The target is a DUF721 domain-containing protein from Bacteroidota, and the chain used here may represent a single domain of it. Its site is largely helical, with hydrophobic side chains lying among polar and charged ones.

Target sequence: MAKRPNLRDMGDVMQQITGHLKDRPGFHLAACNQALHQLLGEGNHAGIRKVHLRDNTLVLYLKSDALRHELSMQKTHLLVAINESLDGVMTLEGVELK

Starting design, a minibinder of 94 residues: DELSEEEKKEIIEKFIKYFNFLMGIVLNLMDEVEKIEDSKEKEEIKELIREALVVMKEFFPEIVKVFDDPGSEIMKKLRAATKEVEDEFAEMYQ

Folding the sequences together gives this model.
């Protein structure tokens, strides 16, 4: 690190840490899965059968219609919260529930 | 440009949250990599883990240089987070 980071802009610090990893698709998907785990907690995260990243859209395949309905009612909040966790790594344009 | 003690604490807490998020990604990858059957895919994910650990291990000393209050509770938390990374790095790179 040639310059001292601006610690008030932690998104830039995250980008410095992960800069050479950004072109690795597995890293972005792992980051999305970690953000989901933190946001939903263990119980609801266990209700996700599969996570797929298509372009900048996160696709969640859910084990039950009940969880799918619950998440669909808060879909915009879900997208915003996930993007807050992903600050400095990537930005999602949308979330799809299947 | 002088940061108050409260501003320093807030910055370090945000950094610790970000670093713990990154460590969560790495630990998740480590748990999943041994389940991968394809040897080429497995090795690619292992290399990603190694690269992430190296970056994390080398970044912490630069943050510590910004803050020179080694006895503070927030600096103790930062050093604990770096120790977790150093332990994983040592295991990976024996």

All structures and binding effects described here are predicted by computation; none has been measured.

Two binder helices form the starting interface. The first runs from target Leu7 and Met10 to the region around target Ala30 and Gln34, while the second meets target Ile17, His20, Leu21 and Arg24. Each variant is made from, and compared with, the working design, meaning the best design so far.

Glu47Lys, in the second helix, is predicted to weaken binding. The original glutamate only grazes target Arg24, and the variant cannot be placed reliably on the target. A positive charge near that arginine may be repelled.

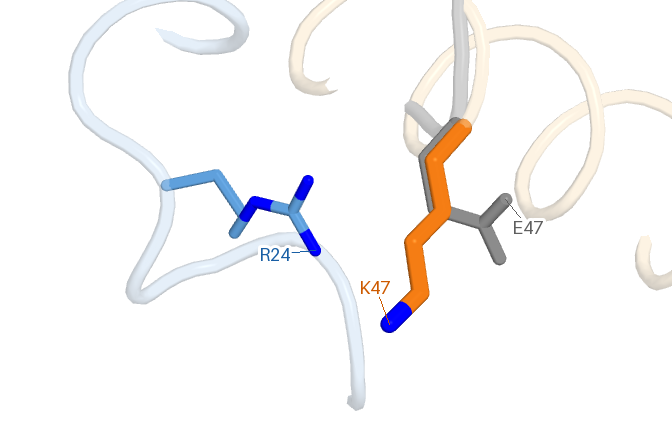
Glu47Lys overlaid on the earlier pose beside target Arg24, with the old side chain gray, the new one orange and the target residue blue. Each close-up shows one of several predicted models, with close polar atoms joined by dashes; only those that persist from model to model count as bonds in the text.

Phe21Tyr, in the first helix, is predicted to destabilize the complex. The phenylalanine rests against target Ala31, Gln34, Ala35, Gln38 and Ser85. The tyrosine's contacts are uncertain, but its added hydroxyl may be hard to accommodate in these close surroundings.

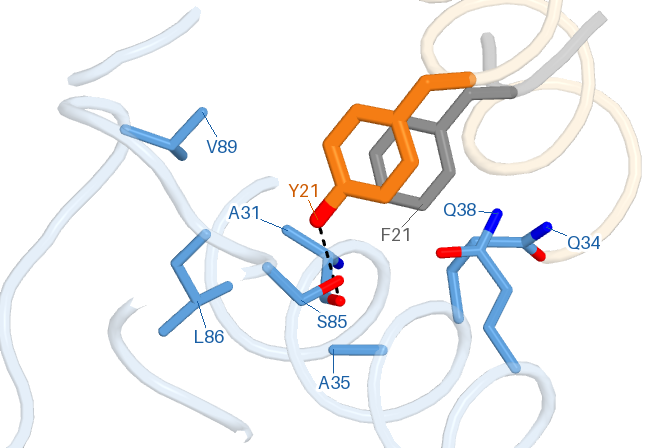
Phe21Tyr with target Ala31, Gln34, Ala35, Gln38 and Ser85.

With Phe21Ile, predicted affinity decreases. No dependable bound arrangement emerges. Isoleucine is hydrophobic, but it is shorter and branches near the backbone, so it probably cannot cover the surface that the ring spans.

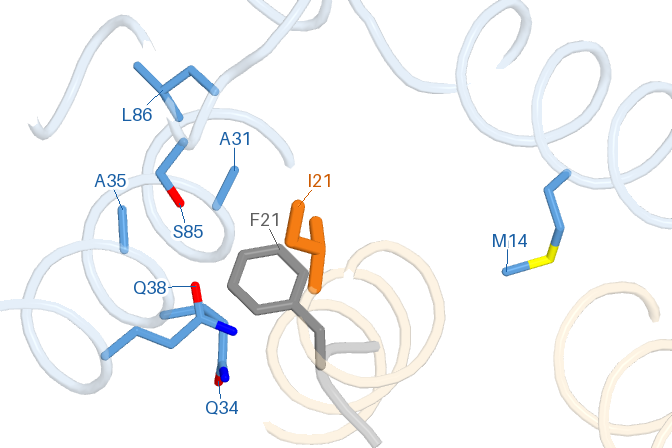
Phe21Ile among target Met14, Ala31, Gln34, Ala35 and Leu86.

The predicted effect of Glu44Phe, in the second helix, is negative. Binder Glu44 makes a backbone-mediated hydrogen bond with target Arg24, and the variant has no trustworthy pose. An acidic side chain plausibly suits the neighbourhood of an arginine better than a bulky, uncharged ring.

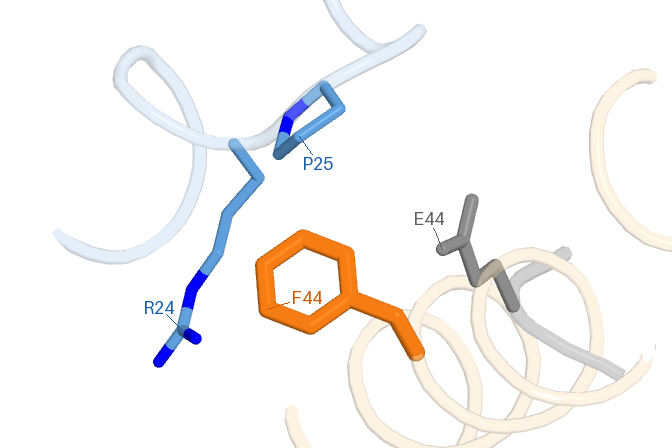
Glu44Phe beside target Arg24 and Pro25.

Glu7Asp/Phe15Leu/Phe21Asn/Glu47Ala is expected to be a weaker binder. In the working design, Glu7 has no persistent partner and Glu47 is marginal, whereas Phe15 lies against target Met10 and Val13 and Phe21 covers the patch around target Ala35. Losing both rings is a likely cause, although the new contacts are unresolved and the replacements cannot be judged separately.

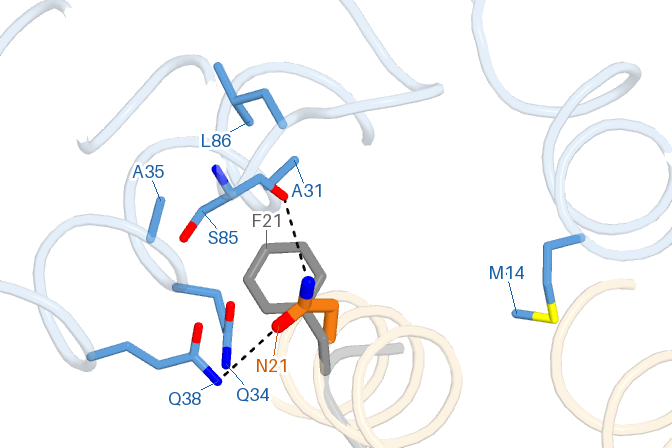
Phe21Asn with target Ala31, Gln34, Ala35, Gln38 and Ser85.

Ile11Arg/Tyr18His/Phe21Leu/Phe67Met is predicted to destabilize the complex. Binder Ile11 sits against target Leu7, which the binder's loop residue Phe67 just reaches. Binder Tyr18 contacts target Met10 and Met14 and hydrogen-bonds to target Asp87. The variant's placement is uncertain; a charge at a hydrophobic contact and smaller side chains at positions 18 and 21 could each contribute.

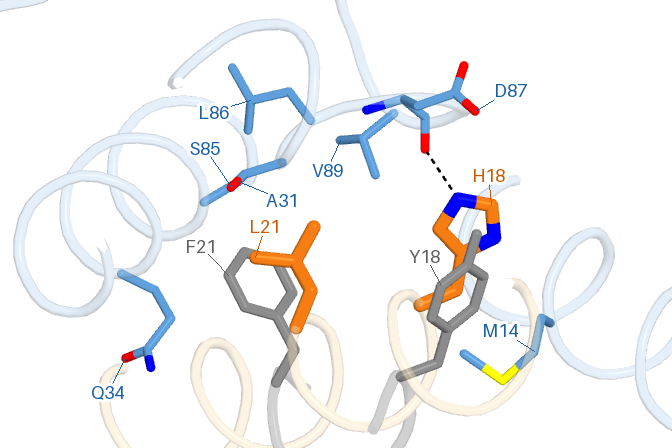
Phe21Leu and Tyr18His near target Met14, Gln34, Ser85 and Asp87.

Phe21Met lowers predicted affinity. The ring's packing around target Ala31 and Ala35 gives way to an ill-defined complex. Since flexible methionine, branched isoleucine and tyrosine all fall short, this patch appears to prefer a flat ring without a polar substituent.

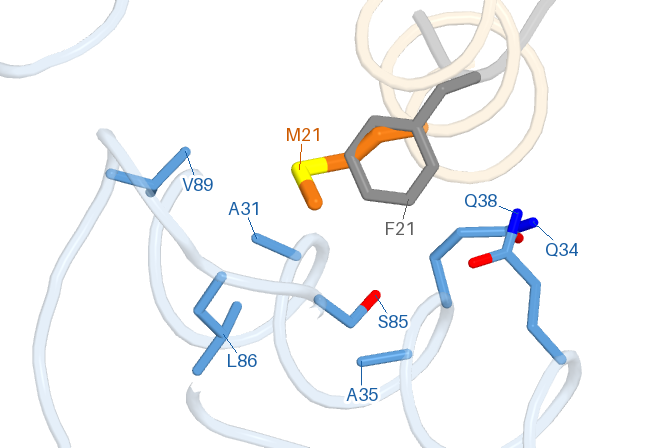
Phe21Met with target Ala31, Gln34, Ala35, Gln38 and Leu86.

Leu48Lys, in the second helix, is predicted to weaken binding. The leucine nestles among target Leu21, Arg24 and Phe27. Lysine yields no reliable pose, perhaps because it brings a positive charge close to both hydrophobic groups and an arginine. The starting sequence remains the working design.

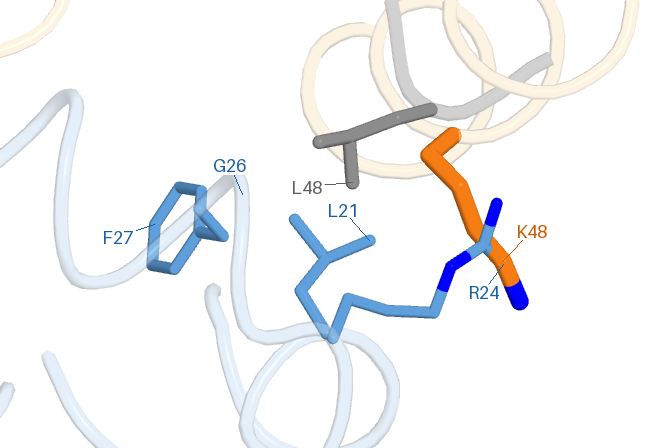
Leu48Lys overlaid on the earlier pose, with target Leu21, Arg24, Gly26 and Phe27.

Lys8Arg/Asn20Tyr/Glu51Asp/Glu62Ile is expected to be a much stronger binder. Binder positions 8 and 20 make no lasting target contact before or after. Asp51 keeps the salt bridge to target Arg24 but gives up the glutamate's packing against target His20. Ile62 meets target Pro5, where Glu62 had no steady partner. This new hydrophobic contact is an attractive explanation, but no variant isolates it. All four replacements enter the working design.

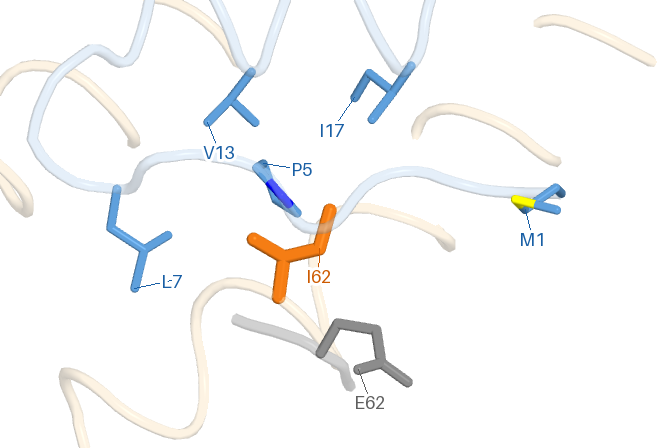
Glu62Ile with target Met1, Pro5, Leu7, Val13 and Ile17.

With Leu48Asn, predicted affinity decreases sharply. The leucine still contacts target Leu21, Arg24 and Phe27 in the working design, whereas the variant cannot be positioned with confidence. Asparagine's amide presumably offers too little nonpolar surface for this spot.

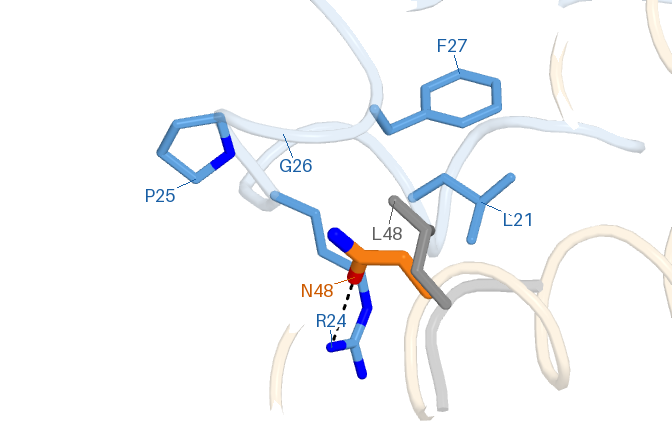
Leu48Asn beside target Leu21, Arg24, Pro25, Gly26 and Phe27.

The predicted effect of Glu7Ile/Leu48Phe/Ala52Asn/Glu58Asn is strongly negative. In the current working design, Glu7 lies against target Arg8 and forms a salt bridge that isoleucine cannot make. Binder Ala52 lightly touches target Leu21, and Glu58 brushes target Ile17 and His20. The lost charge pair or crowding by Phe48 near target Phe27 could be responsible, but the changes come together and the bound geometry is unresolved.

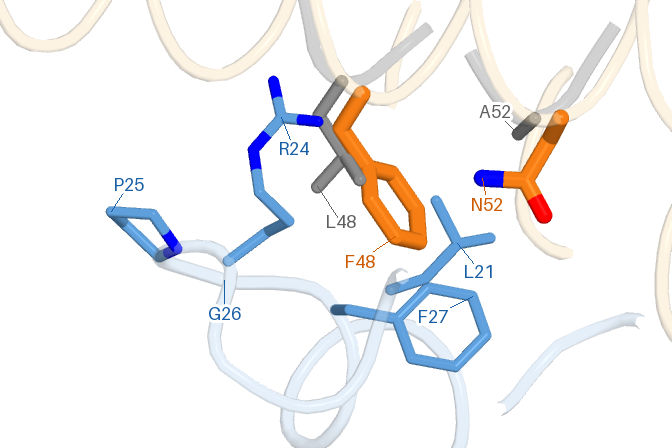
Leu48Phe and Ala52Asn overlaid on the earlier pose, with target Leu21, Arg24 and Phe27.

Leu22Lys, in the first helix, is predicted to destabilize the complex greatly. The leucine at this stage only skims target Met14; lysine lies against target Met14 and Thr18, and the binder shifts. Binder Phe19 gains contacts with target Met10 and Met14, and binder Tyr20 with target Gln38. However, binder Glu7 loses its salt bridge to target Arg8, while binder Ile11 and Lys14 part from target Leu7 and Met10, respectively. Accommodating a charge on this hydrophobic face seems to displace the helix, so new contacts need not mean a better design.

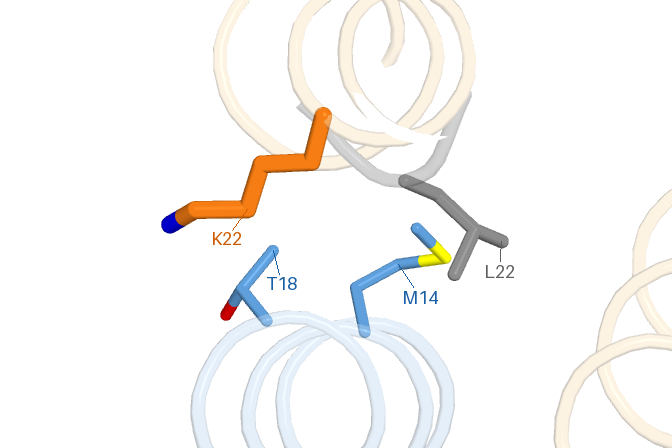
Leu22Lys with target Met14 and Thr18, the old binder overlaid on the new pose.

Lys14Asp, in the first helix, is predicted to strengthen binding. Both side chains rest against target Met10. Elsewhere, binder Asn28 gains a hydrogen bond to target Gln34, and binder Ile25 loses contact with target Phe27. The local contacts do not explain the improvement. Asp14 is carried forward.

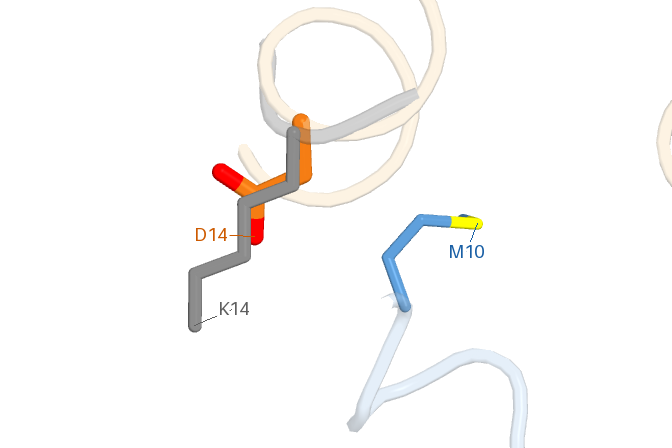
Lys14Asp beside target Met10.

With Leu48Thr, predicted affinity increases. Threonine retains the leucine's contacts with target Arg24 and Phe27, drops one with Gly26, and adds a hydrogen bond to the backbone of target Pro25. The first helix adjusts too: binder Phe21 reaches target Leu86, while binder Leu22 and Ile25 gain target Phe27 and leave target Met14 and Gln34, respectively. Threonine pairs a hydroxyl with a methyl group in a compact, neutral side chain, which may let it bond and pack where asparagine and lysine, tested in earlier backgrounds, fare poorly. Thr48 joins the working design.

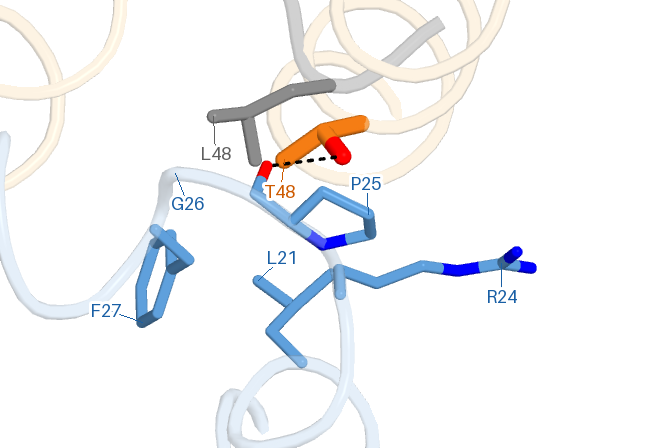
Leu48Thr with target Leu21, Arg24, Pro25, Gly26 and Phe27.

Leu29Gln, in the first helix, is expected to give a far weaker binder. Leucine covers target Gly26 and Ala30, whereas glutamine keeps only the alanine contact. These small residues have no polar side chain to offer an amide, so a hydrophobic partner probably suits them better.

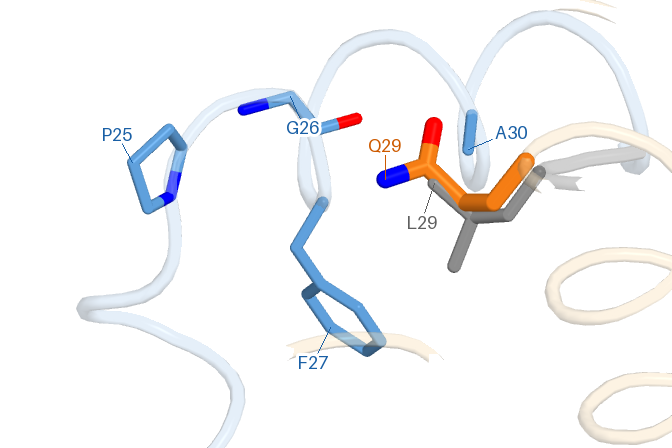
Leu29Gln near target Pro25, Gly26, Phe27 and Ala30.

Glu10Gln, in the first helix, leaves predicted affinity essentially unchanged. Neither side chain engages the target consistently, which fits the neutral result. The working design keeps Glu10.

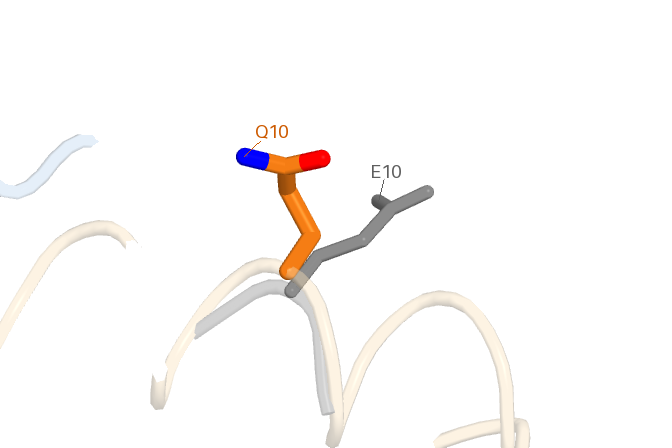
Glu10Gln, with no target residue near enough to be drawn.

The best design overall is Lys8Arg/Lys14Asp/Asn20Tyr/Leu48Thr/Glu51Asp/Glu62Ile. Its interface is modelled with confidence, and it is predicted to bind much more strongly than the starting design.

Final sequence: DELSEEERKEIIEDFIKYFYFLMGIVLNLMDEVEKIEDSKEKEEIKETIRDALVVMKEFFPIIVKVFDDPGSEIMKKLRAATKEVEDEFAEMYQ

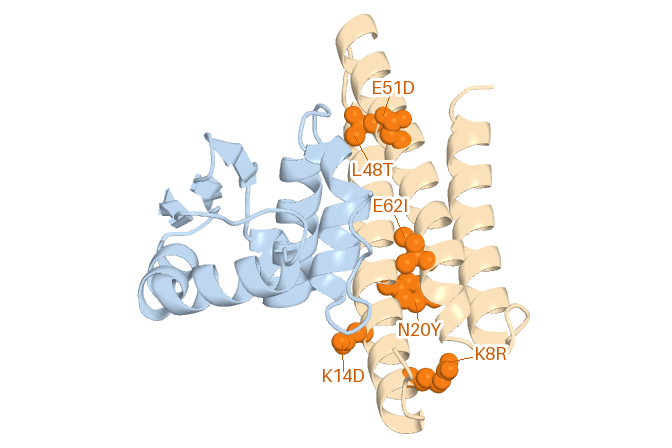
The whole final complex, with the target pale blue, the binder pale orange and the side chains that differ from the start as orange spheres.

For this target, the predictions favor a first helix with a broad hydrophobic face. Binder Ile11, Phe15 and Tyr18 cover target Leu7, Met10 and Met14, with the tyrosine also hydrogen-bonding to target Asp87. Binder Leu22, Ile25 and Leu29 cover the surface from target Gly26 to Ala31, and phenylalanine is preferred at binder position 21 over every alternative tried. Aspartate is favored over lysine at position 14, for reasons that remain unclear.

On the second helix, the predictions favor threonine at position 48, where it can both pack against target Phe27 and bond to the loop backbone. The best design also sets hydrophobic Val55 and Phe59 against target Ile17, and acidic Glu7 and Asp51 opposite target Arg8 and Arg24, although none of these is tested alone. Ile62 arrives with a favorable group, but its contact with target Pro5 is not among those of the final interface. The predictions argue against lysine at binder positions 22, 47 and 48, amide side chains at 29 and 48, phenylalanine at 44, and giving up the plain aromatic ring at 21.